The target is Delta(5)-3-ketosteroid isomerase from Actinomycetes.

Target sequence: MSAAATAPEQIRATAQSYVDALVAGDLEAVMALYADDATVEDPVGGGTVHEGAEAIRAFYSSVVALKIEAKVLETRVCGNDLLFNFEITTHFDGGSKATINVWDLMVHDAEGKVSSMRAYWTPENMS

Starting minibinder sequence: SEEEKQERIKETIRRELGKAADDGDLDEAEKIIKKLEKKYKDEEIAMFSLRQQKMPLERAKKADDDEEASEEEKESKKAFFELLVILMYGYSQ

Backbone model:
Amino acid sequence: MSAAATAPEQIRATAQSYVDALVAGDLEAVMALYADDATVEDPVGGGTVHEGAEAIRAFYSSVVALKIEAKVLETRVCGNDLLFNFEITTHFDGGSKATINVWDLMVHDAEGKVSSMRAYWTPENMS
Amino acid sequence: SEEEKQERIKETIRRELGKAADDGDLDEAEKIIKKLEKKYKDEEIAMFSLRQQKMPLERAKKADDDEEASEEEKESKKAFFELLVILMYGYSQ
Repeated sequence: MSAAATAPEQIRATAQSYVDALVAGDLEAVMALYADDATVEDPVGGGTVHEGAEAIRAFYSSVVALKIEAKVLETRVCGNDLLFNFEITTHFDGGSKATINVWDLMVHDAEGKVSSMRAYWTPENMS
Repeated sequence: SEEEKQERIKETIRRELGKAADDGDLDEAEKIIKKLEKKYKDEEIAMFSLRQQKMPLERAKKADDDEEASEEEKESKKAFFELLVILMYGYSQ
């Protein structure tokens, strides 16, 4: 048997890998999750779709510069789609913080890379 | 190209708004947003993102003016505004 290694547990693991990479400030670990021609829309409806590795890297370089904690709350895997909920908390100089509750939809390609990411949140999801 | 135009617009917004947001200068941030909305009134993507800033900004201003709001609440609302600017437009170094 030579079945592809796109088992649901491998797809589900992307959620924790993503969160861990953000918490670690590890831009290369974030980029390693994505296919070269992937797209990222964060938030959905925010008007910008980051297409390809260069644009995605530019986006995440701003994110990983933040002091972040994050926690995966729930994951669902259907086919090649990972839908997961997480909280991400940014800490600012002076002790203030901001938390966003986000749902991400991450579509995986046949190689197990994320080919499309859409992050669902609005200011109503900030606390 | 359209992609290059959108990146230039995003860079302009980041440059102009990012410092005010980082400094917590809410009155200056409001003036900048109004200016940019006028400048980009025909740019659908830019207008959408600028409008998303208004509710967090207004919440921060209300908390800042509220005699009964704790310092933690005031700073939290400013942090929400700043974070949204960073996520929409990037970190302004």

Every structure here, and every verdict on whether binding rises, falls or holds, is computed rather than measured.

## Mutant 1

Problem: Does Ala79Phe gain or lose predicted affinity compared with the starting design?

Solution: It loses predicted affinity. Ala79, in the binder's fourth helix, rests against target Phe92. With phenylalanine there, the binder can no longer be placed reliably on the target, which suggests that the site has room for a methyl group but not a ring. Ala79 stays.

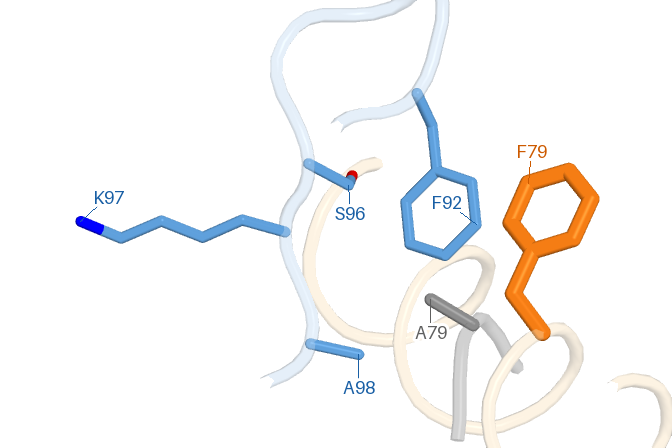
Ala79Phe, with the old side chain in gray, the new one in orange, and target Phe92, Ser96, Lys97 and Ala98 in blue. Each close-up shows one of several predicted models, with close polar atoms joined by dashes; only those that persist from model to model count as bonds in the text.

## Mutant 2

Problem: Describe the predicted effect of Ile45Val + Leu87Gln on binding.

Solution: Decline. Binder Ile45, in the third helix, touches target Gly47, while binder Leu87, in the fourth, meets target Trp121. The mutant has no dependable bound structure. A polar amide may be a poor replacement for leucine beside tryptophan, but the effects of the two substitutions cannot be separated. Neither is kept.

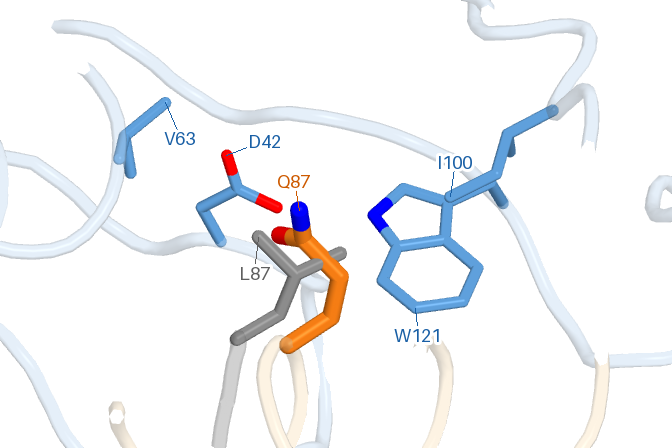
Leu87Gln, with target Asp42, Val63, Ile100 and Trp121.

## Mutant 3

Problem: Claim: Ser76Trp + Ile86Glu is predicted to bind better than the starting design. Agree or disagree?

Solution: Disagree; it is predicted to bind worse. On the binder's fourth helix, Ser76 grazes target Lys97 and Ile86 lies against target Leu66. The mutant's placement is uncertain. Crowding by tryptophan, a charge beside the target's leucine, or both could be responsible. The starting design remains the best design so far.

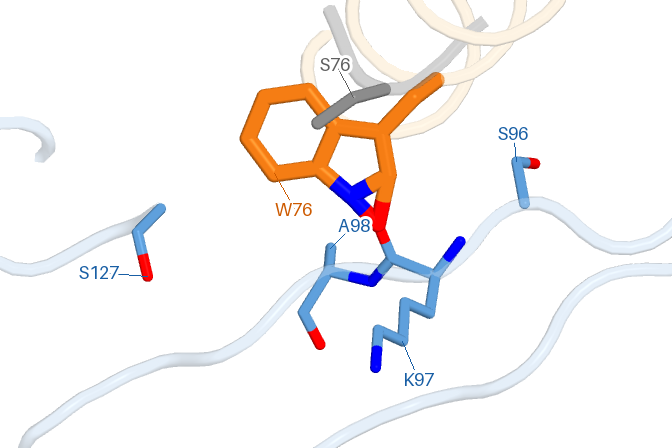
Ser76Trp, with target Ser96, Lys97, Ala98 and Ser127.

## Mutant 4

Problem: Good or bad for predicted binding: Phe48Lys + Met88Phe?

Solution: Good. Phe48, in the binder's third helix, lies on target loop residues Gly45 and Gly46, whereas Lys48 only brushes that loop. On the fourth helix, Phe88 keeps methionine's contacts with target Pro43 and Gly46, and nearby binder Tyr91 gains contact with target Ala65. An aromatic ring may suit the proline, and lysine may suit a partly exposed position, though neither can be credited alone. Both are carried forward.

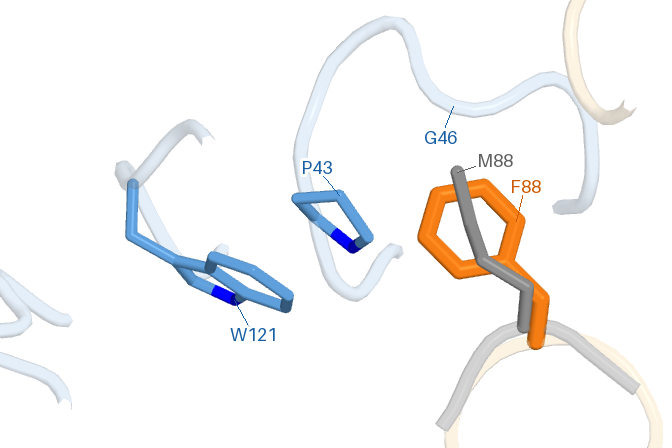
Met88Phe, with target Pro43, Gly46 and Trp121.

## Mutant 5

Problem: How does predicted binding shift, if at all, with Pro56Tyr + Glu75Asp?

Solution: It shifts sharply downward. Pro56, in the binder's third helix, sits against target Pro123, and Glu75, in the fourth, just reaches target Ser96. No convincing complex emerges for the mutant. Tyrosine may be too large for the space, although aspartate, which favors helices less than glutamate does, could contribute. Both are dropped.

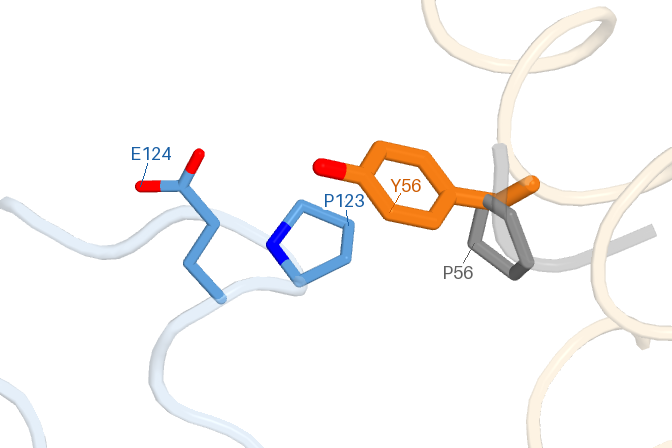
Pro56Tyr, with target Pro123 and Glu124.

## Mutant 6

Problem: Does Ile45Asn gain or lose predicted affinity compared with the best design so far?

Solution: It gains predicted affinity. Both side chains touch target Gly47, so the contacts alone do not explain the result. Glycine offers mostly backbone, and a small polar amide plausibly suits that surface better than a branched hydrocarbon. Asn45 is kept.

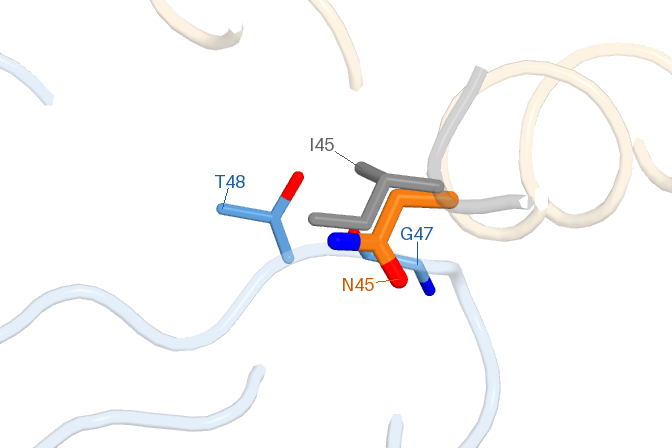
Ile45Asn, with target Gly47 and Thr48.

## Mutant 7

Problem: Describe briefly the predicted effect of Pro56Val + Ala79Phe on binding.

Solution: Steep decline. Binder Pro56 and Ala79 touch target Pro123 and Phe92, respectively, and the mutant has no well-defined position on the target. Ala79Phe is already unfavorable alone in the starting design, so crowding there is a likely factor. The share due to valine is unknown. Neither is kept.

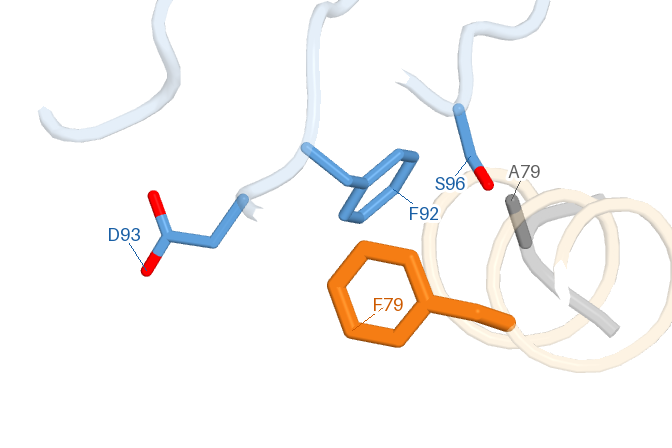
Ala79Phe, with the mutant laid onto the earlier design's pose beside target Phe92, Asp93 and Ser96.

## Mutant 8

Problem: Claim: Asn45Glu is predicted to bind better than the best design so far. Agree or disagree?

Solution: Disagree; its modelled binding is weaker. Glutamate still touches target Gly47, so no lost contact accounts for this. A longer, negatively charged side chain may sit less comfortably near the loop's backbone carbonyls than a neutral amide. Asn45 stays.

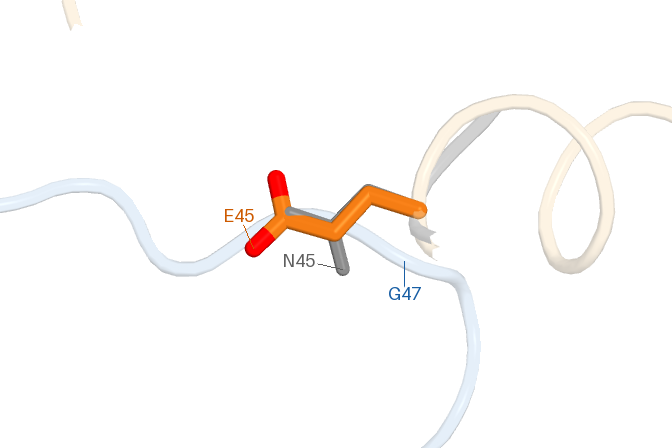
Asn45Glu, with target Gly47.

## Mutant 9

Problem: Good or bad for predicted binding: Phe80Ala?

Solution: Good. Phe80, in the binder's fourth helix, presses on target Ala98, Met126 and Ser127, while alanine only skims the first two. Elsewhere, binder Arg59 and Ser76 gain hydrogen bonds to the backbone of target Pro123 and Lys97, respectively. Binder Leu84 trades target Pro123 for Met126, and binder Tyr91 loses its backbone hydrogen bond to target Ser62. Removing the ring seems to let its neighbors settle closer to the target. Ala80 is carried forward.

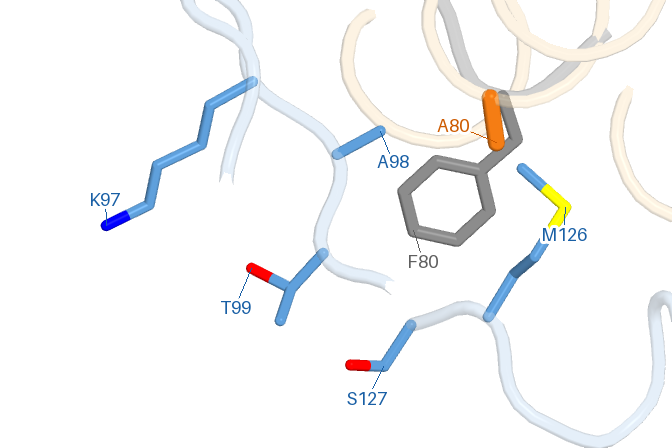
Phe80Ala, with target Lys97, Ala98, Met126 and Ser127.

## Mutant 10

Problem: Which way, if any, does predicted binding move with Leu83Thr?

Solution: It moves downward. From the fourth helix, binder Leu83 reaches target Thr90, Phe92 and Ile100; threonine contacts target Met126 instead. Binder Leu84 regains target Pro123 and binder Tyr91 its hydrogen bond to target Ser62, but these do not compensate. Threonine is probably too short and polar for this largely hydrophobic strand surface. Leu83 stays.

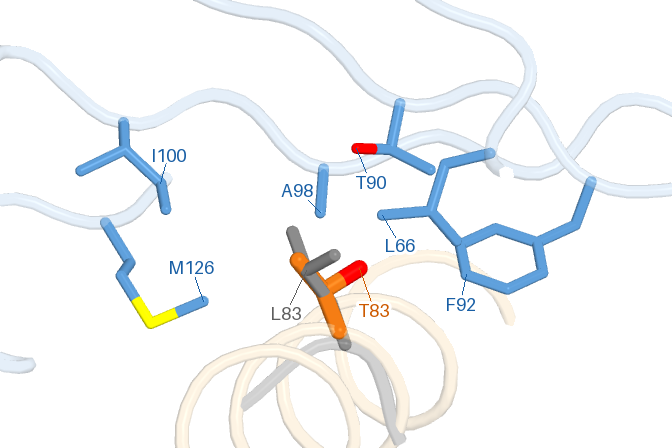
Leu83Thr, with target Thr90, Phe92, Ile100 and Met126.

## Mutant 11

Problem: Does Glu2Asn + Gln52Phe gain or lose predicted affinity compared with the best design so far?

Solution: It gains predicted affinity. Gln52, in the binder's third helix, touches target Pro123. Phenylalanine keeps that contact and adds target Pro43, Gly45 and Gly46, spanning two loops with its flat ring. Binder position 2, in the first helix, makes no lasting target contact with either side chain. Phe52 is thus the likelier cause, although it is not tested alone. Both are kept.

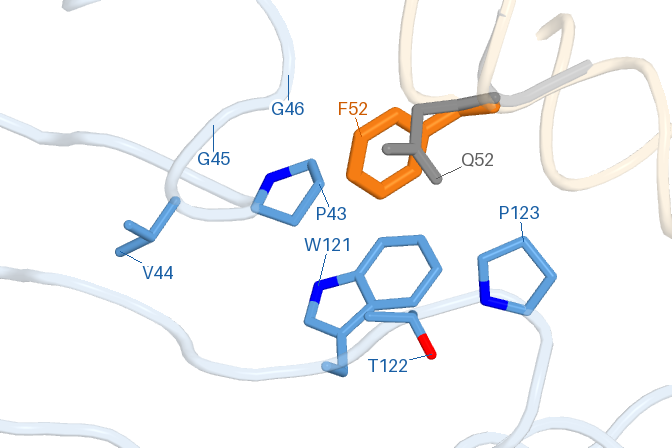
Gln52Phe, with target Pro43, Gly45, Gly46 and Pro123.

## Mutant 12

Problem: Describe the predicted effect of Phe52Tyr + Phe88Leu on binding.

Solution: Negligible. Binder Tyr52 keeps the ring's contacts and adds a hydrogen bond to the backbone of target Val44, while binder Leu88 holds target Pro43 but loses Gly46. Binder Leu83 also gains target Met126, and binder Ile86 loses target Leu66. Gains and losses may cancel, or each may matter little. The binder retains Phe52 and Phe88.

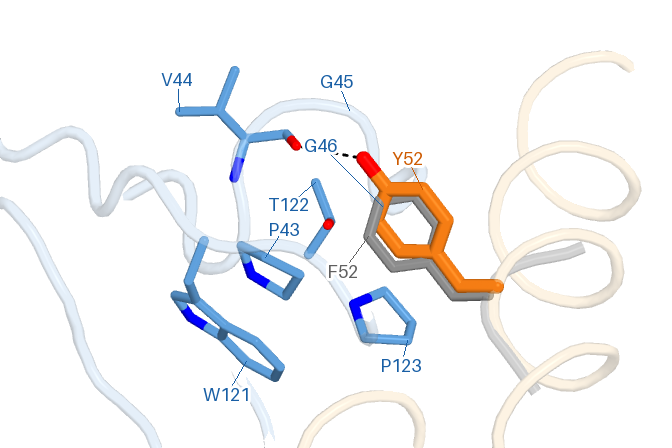
Phe52Tyr, with target Pro43, Val44, Gly45, Gly46 and Pro123.

## Mutant 13

Problem: Claim: Leu84Ala is predicted to bind better than the best design so far. Agree or disagree?

Solution: Disagree; predicted binding is about equal. Leu84, in the binder's fourth helix, lies against target Trp121 and Met126, whereas alanine scarcely reaches the methionine. Binder Phe52 gains target Trp121 while giving up Gly45 and Gly46, so its ring may cover for the missing leucine. Leu84 stays.

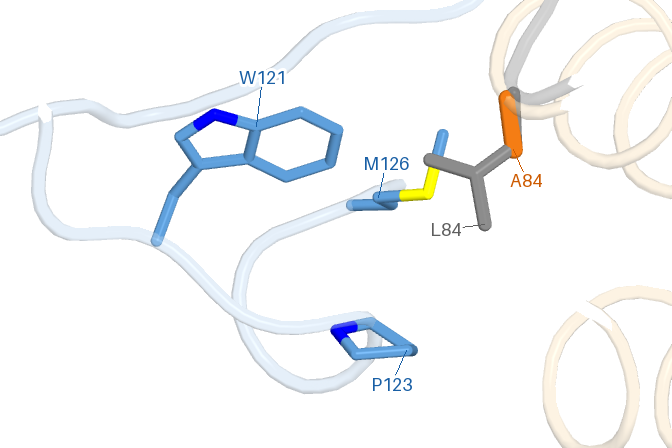
Leu84Ala, with target Trp121, Pro123 and Met126.

## Mutant 14

Problem: Good or bad for predicted binding: Lys38Glu?

Solution: Neither good nor bad. Position 38 is in the binder's second helix, and neither side chain makes a consistent contact with the target. The charge reversal is presumably too remote to matter, and it is not adopted.

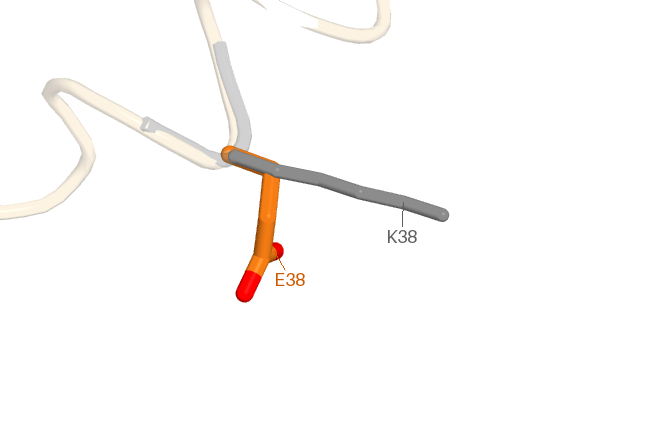
Lys38Glu, with no target residue close enough to be drawn.

## Mutant 15

Problem: How does predicted binding shift, if at all, with Pro56Gly?

Solution: It shifts upward. Glycine has only a glancing contact with target Pro123, where proline sat directly against it. Binder Arg59 now leans on target Pro123 and hydrogen-bonds to the backbone of target Met126, and binder Ser76 bonds to the backbone of target Ser127. Binder Met55 loses contact with target Glu124.

Less bulk may allow a closer approach, consistent with the poor results of the mutants containing Tyr56 or Val56. Removing a proline from within the helix may also relieve strain. Gly56 is carried forward.

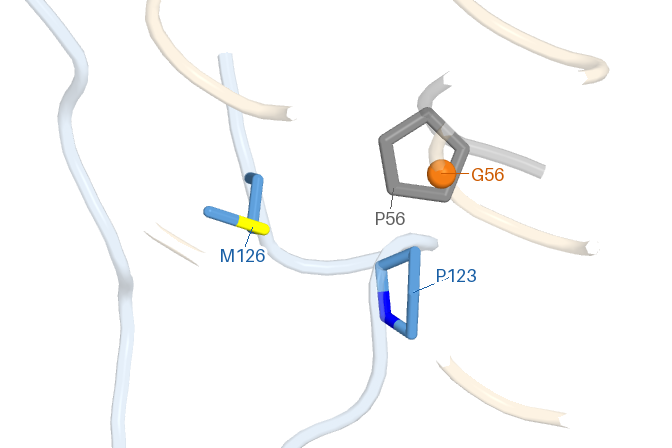
Pro56Gly, with target Pro123 and Met126.

## Mutant 16

Problem: Does Lys48Met gain or lose predicted affinity compared with the best design so far?

Solution: Neither; predicted affinity is about the same. Binder Lys48 now rests on target Gly47, and methionine adds target Gly45. Extra nonpolar contact from this position appears to be worth little, which fits the earlier improvement despite the loss of Phe48. Lys48 stays.

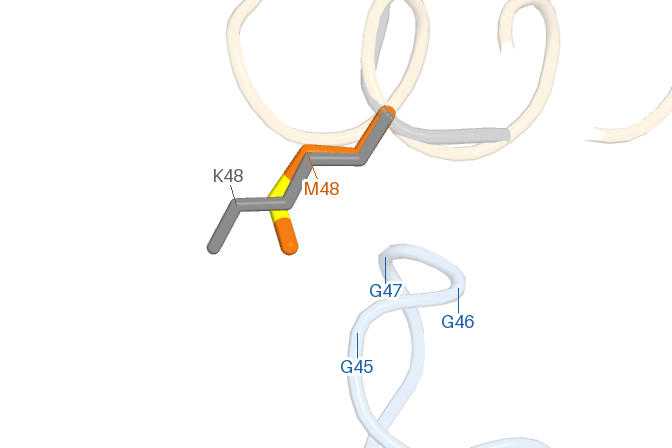
Lys48Met, with target Gly45, Gly46 and Gly47.

## Mutant 17

Problem: Describe briefly the predicted effect of Leu83Ala + Leu84Phe on binding.

Solution: Severe decline. Binder Leu83 contacts target Thr90, Phe92, Ile100 and Met126, of which alanine retains only Phe92. Binder Phe84 keeps leucine's contacts with target Trp121 and Pro123 and adds Met126, but binder Phe52 loses target Pro123. Shortening position 83 probably leaves a gap, echoing Leu83Thr, and the larger ring at 84 may also displace Phe52. Neither substitution is kept.

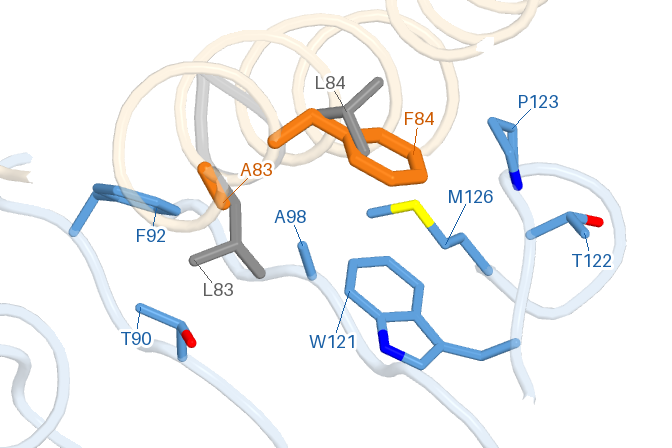
Leu83Ala + Leu84Phe, with target Thr90, Phe92, Trp121, Pro123 and Met126.

## What the predictions favor

The best design overall is mutant 15, which is predicted to bind far better than the start. It carries Glu2Asn + Ile45Asn + Phe48Lys + Gln52Phe + Pro56Gly + Phe80Ala + Met88Phe, and its interface is modelled with confidence.

Final sequence: SNEEKQERIKETIRRELGKAADDGDLDEAEKIIKKLEKKYKDEENAMKSLRFQKMGLERAKKADDDEEASEEEKESKKAAFELLVILFYGYSQ

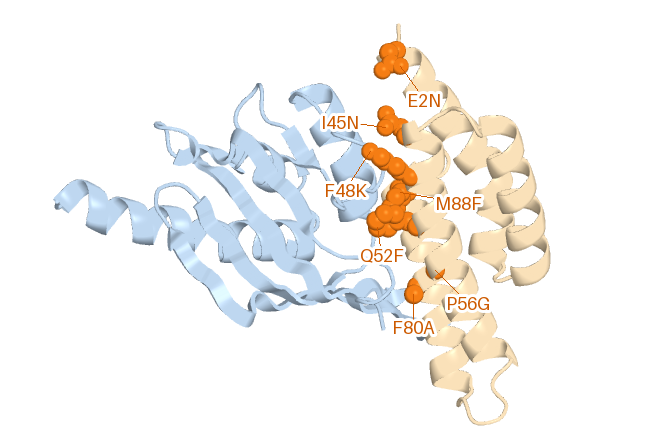
The final complex, with the target in pale blue, the binder in pale orange and the side chains that differ from the start as orange spheres.

The predictions favor a hydrophobic face on the binder's fourth helix. Leu83 has the clearest support, reaching target Thr90, Phe92, Ile100 and Met126. Binder Ile86 and Leu87 cover target Leu66 and Trp121, though each is tested only alongside another substitution. An aromatic ring at binder position 52 bridges the target loops bearing Pro43 and Pro123, with binder Phe88 also meeting the first of them.

Around these contacts, small side chains are favored: glycine at binder position 56 and alanine at 79 and 80. Trimming 56 and 80 appears to let binder Arg59 and Ser76 hydrogen-bond to the target's backbone. Beside the target's glycine-rich loop, binder position 45 does best with a small neutral amide, while 48 accepts lysine or methionine. Binder position 84 accepts leucine or alanine.

The predictions argue against large rings at binder positions 79 and 80, a shortened side chain at 83 and glutamate at 45. On the weaker evidence of paired substitutions, they also discourage bulk at 56, 76 and 84, and polar or charged side chains at 86 and 87.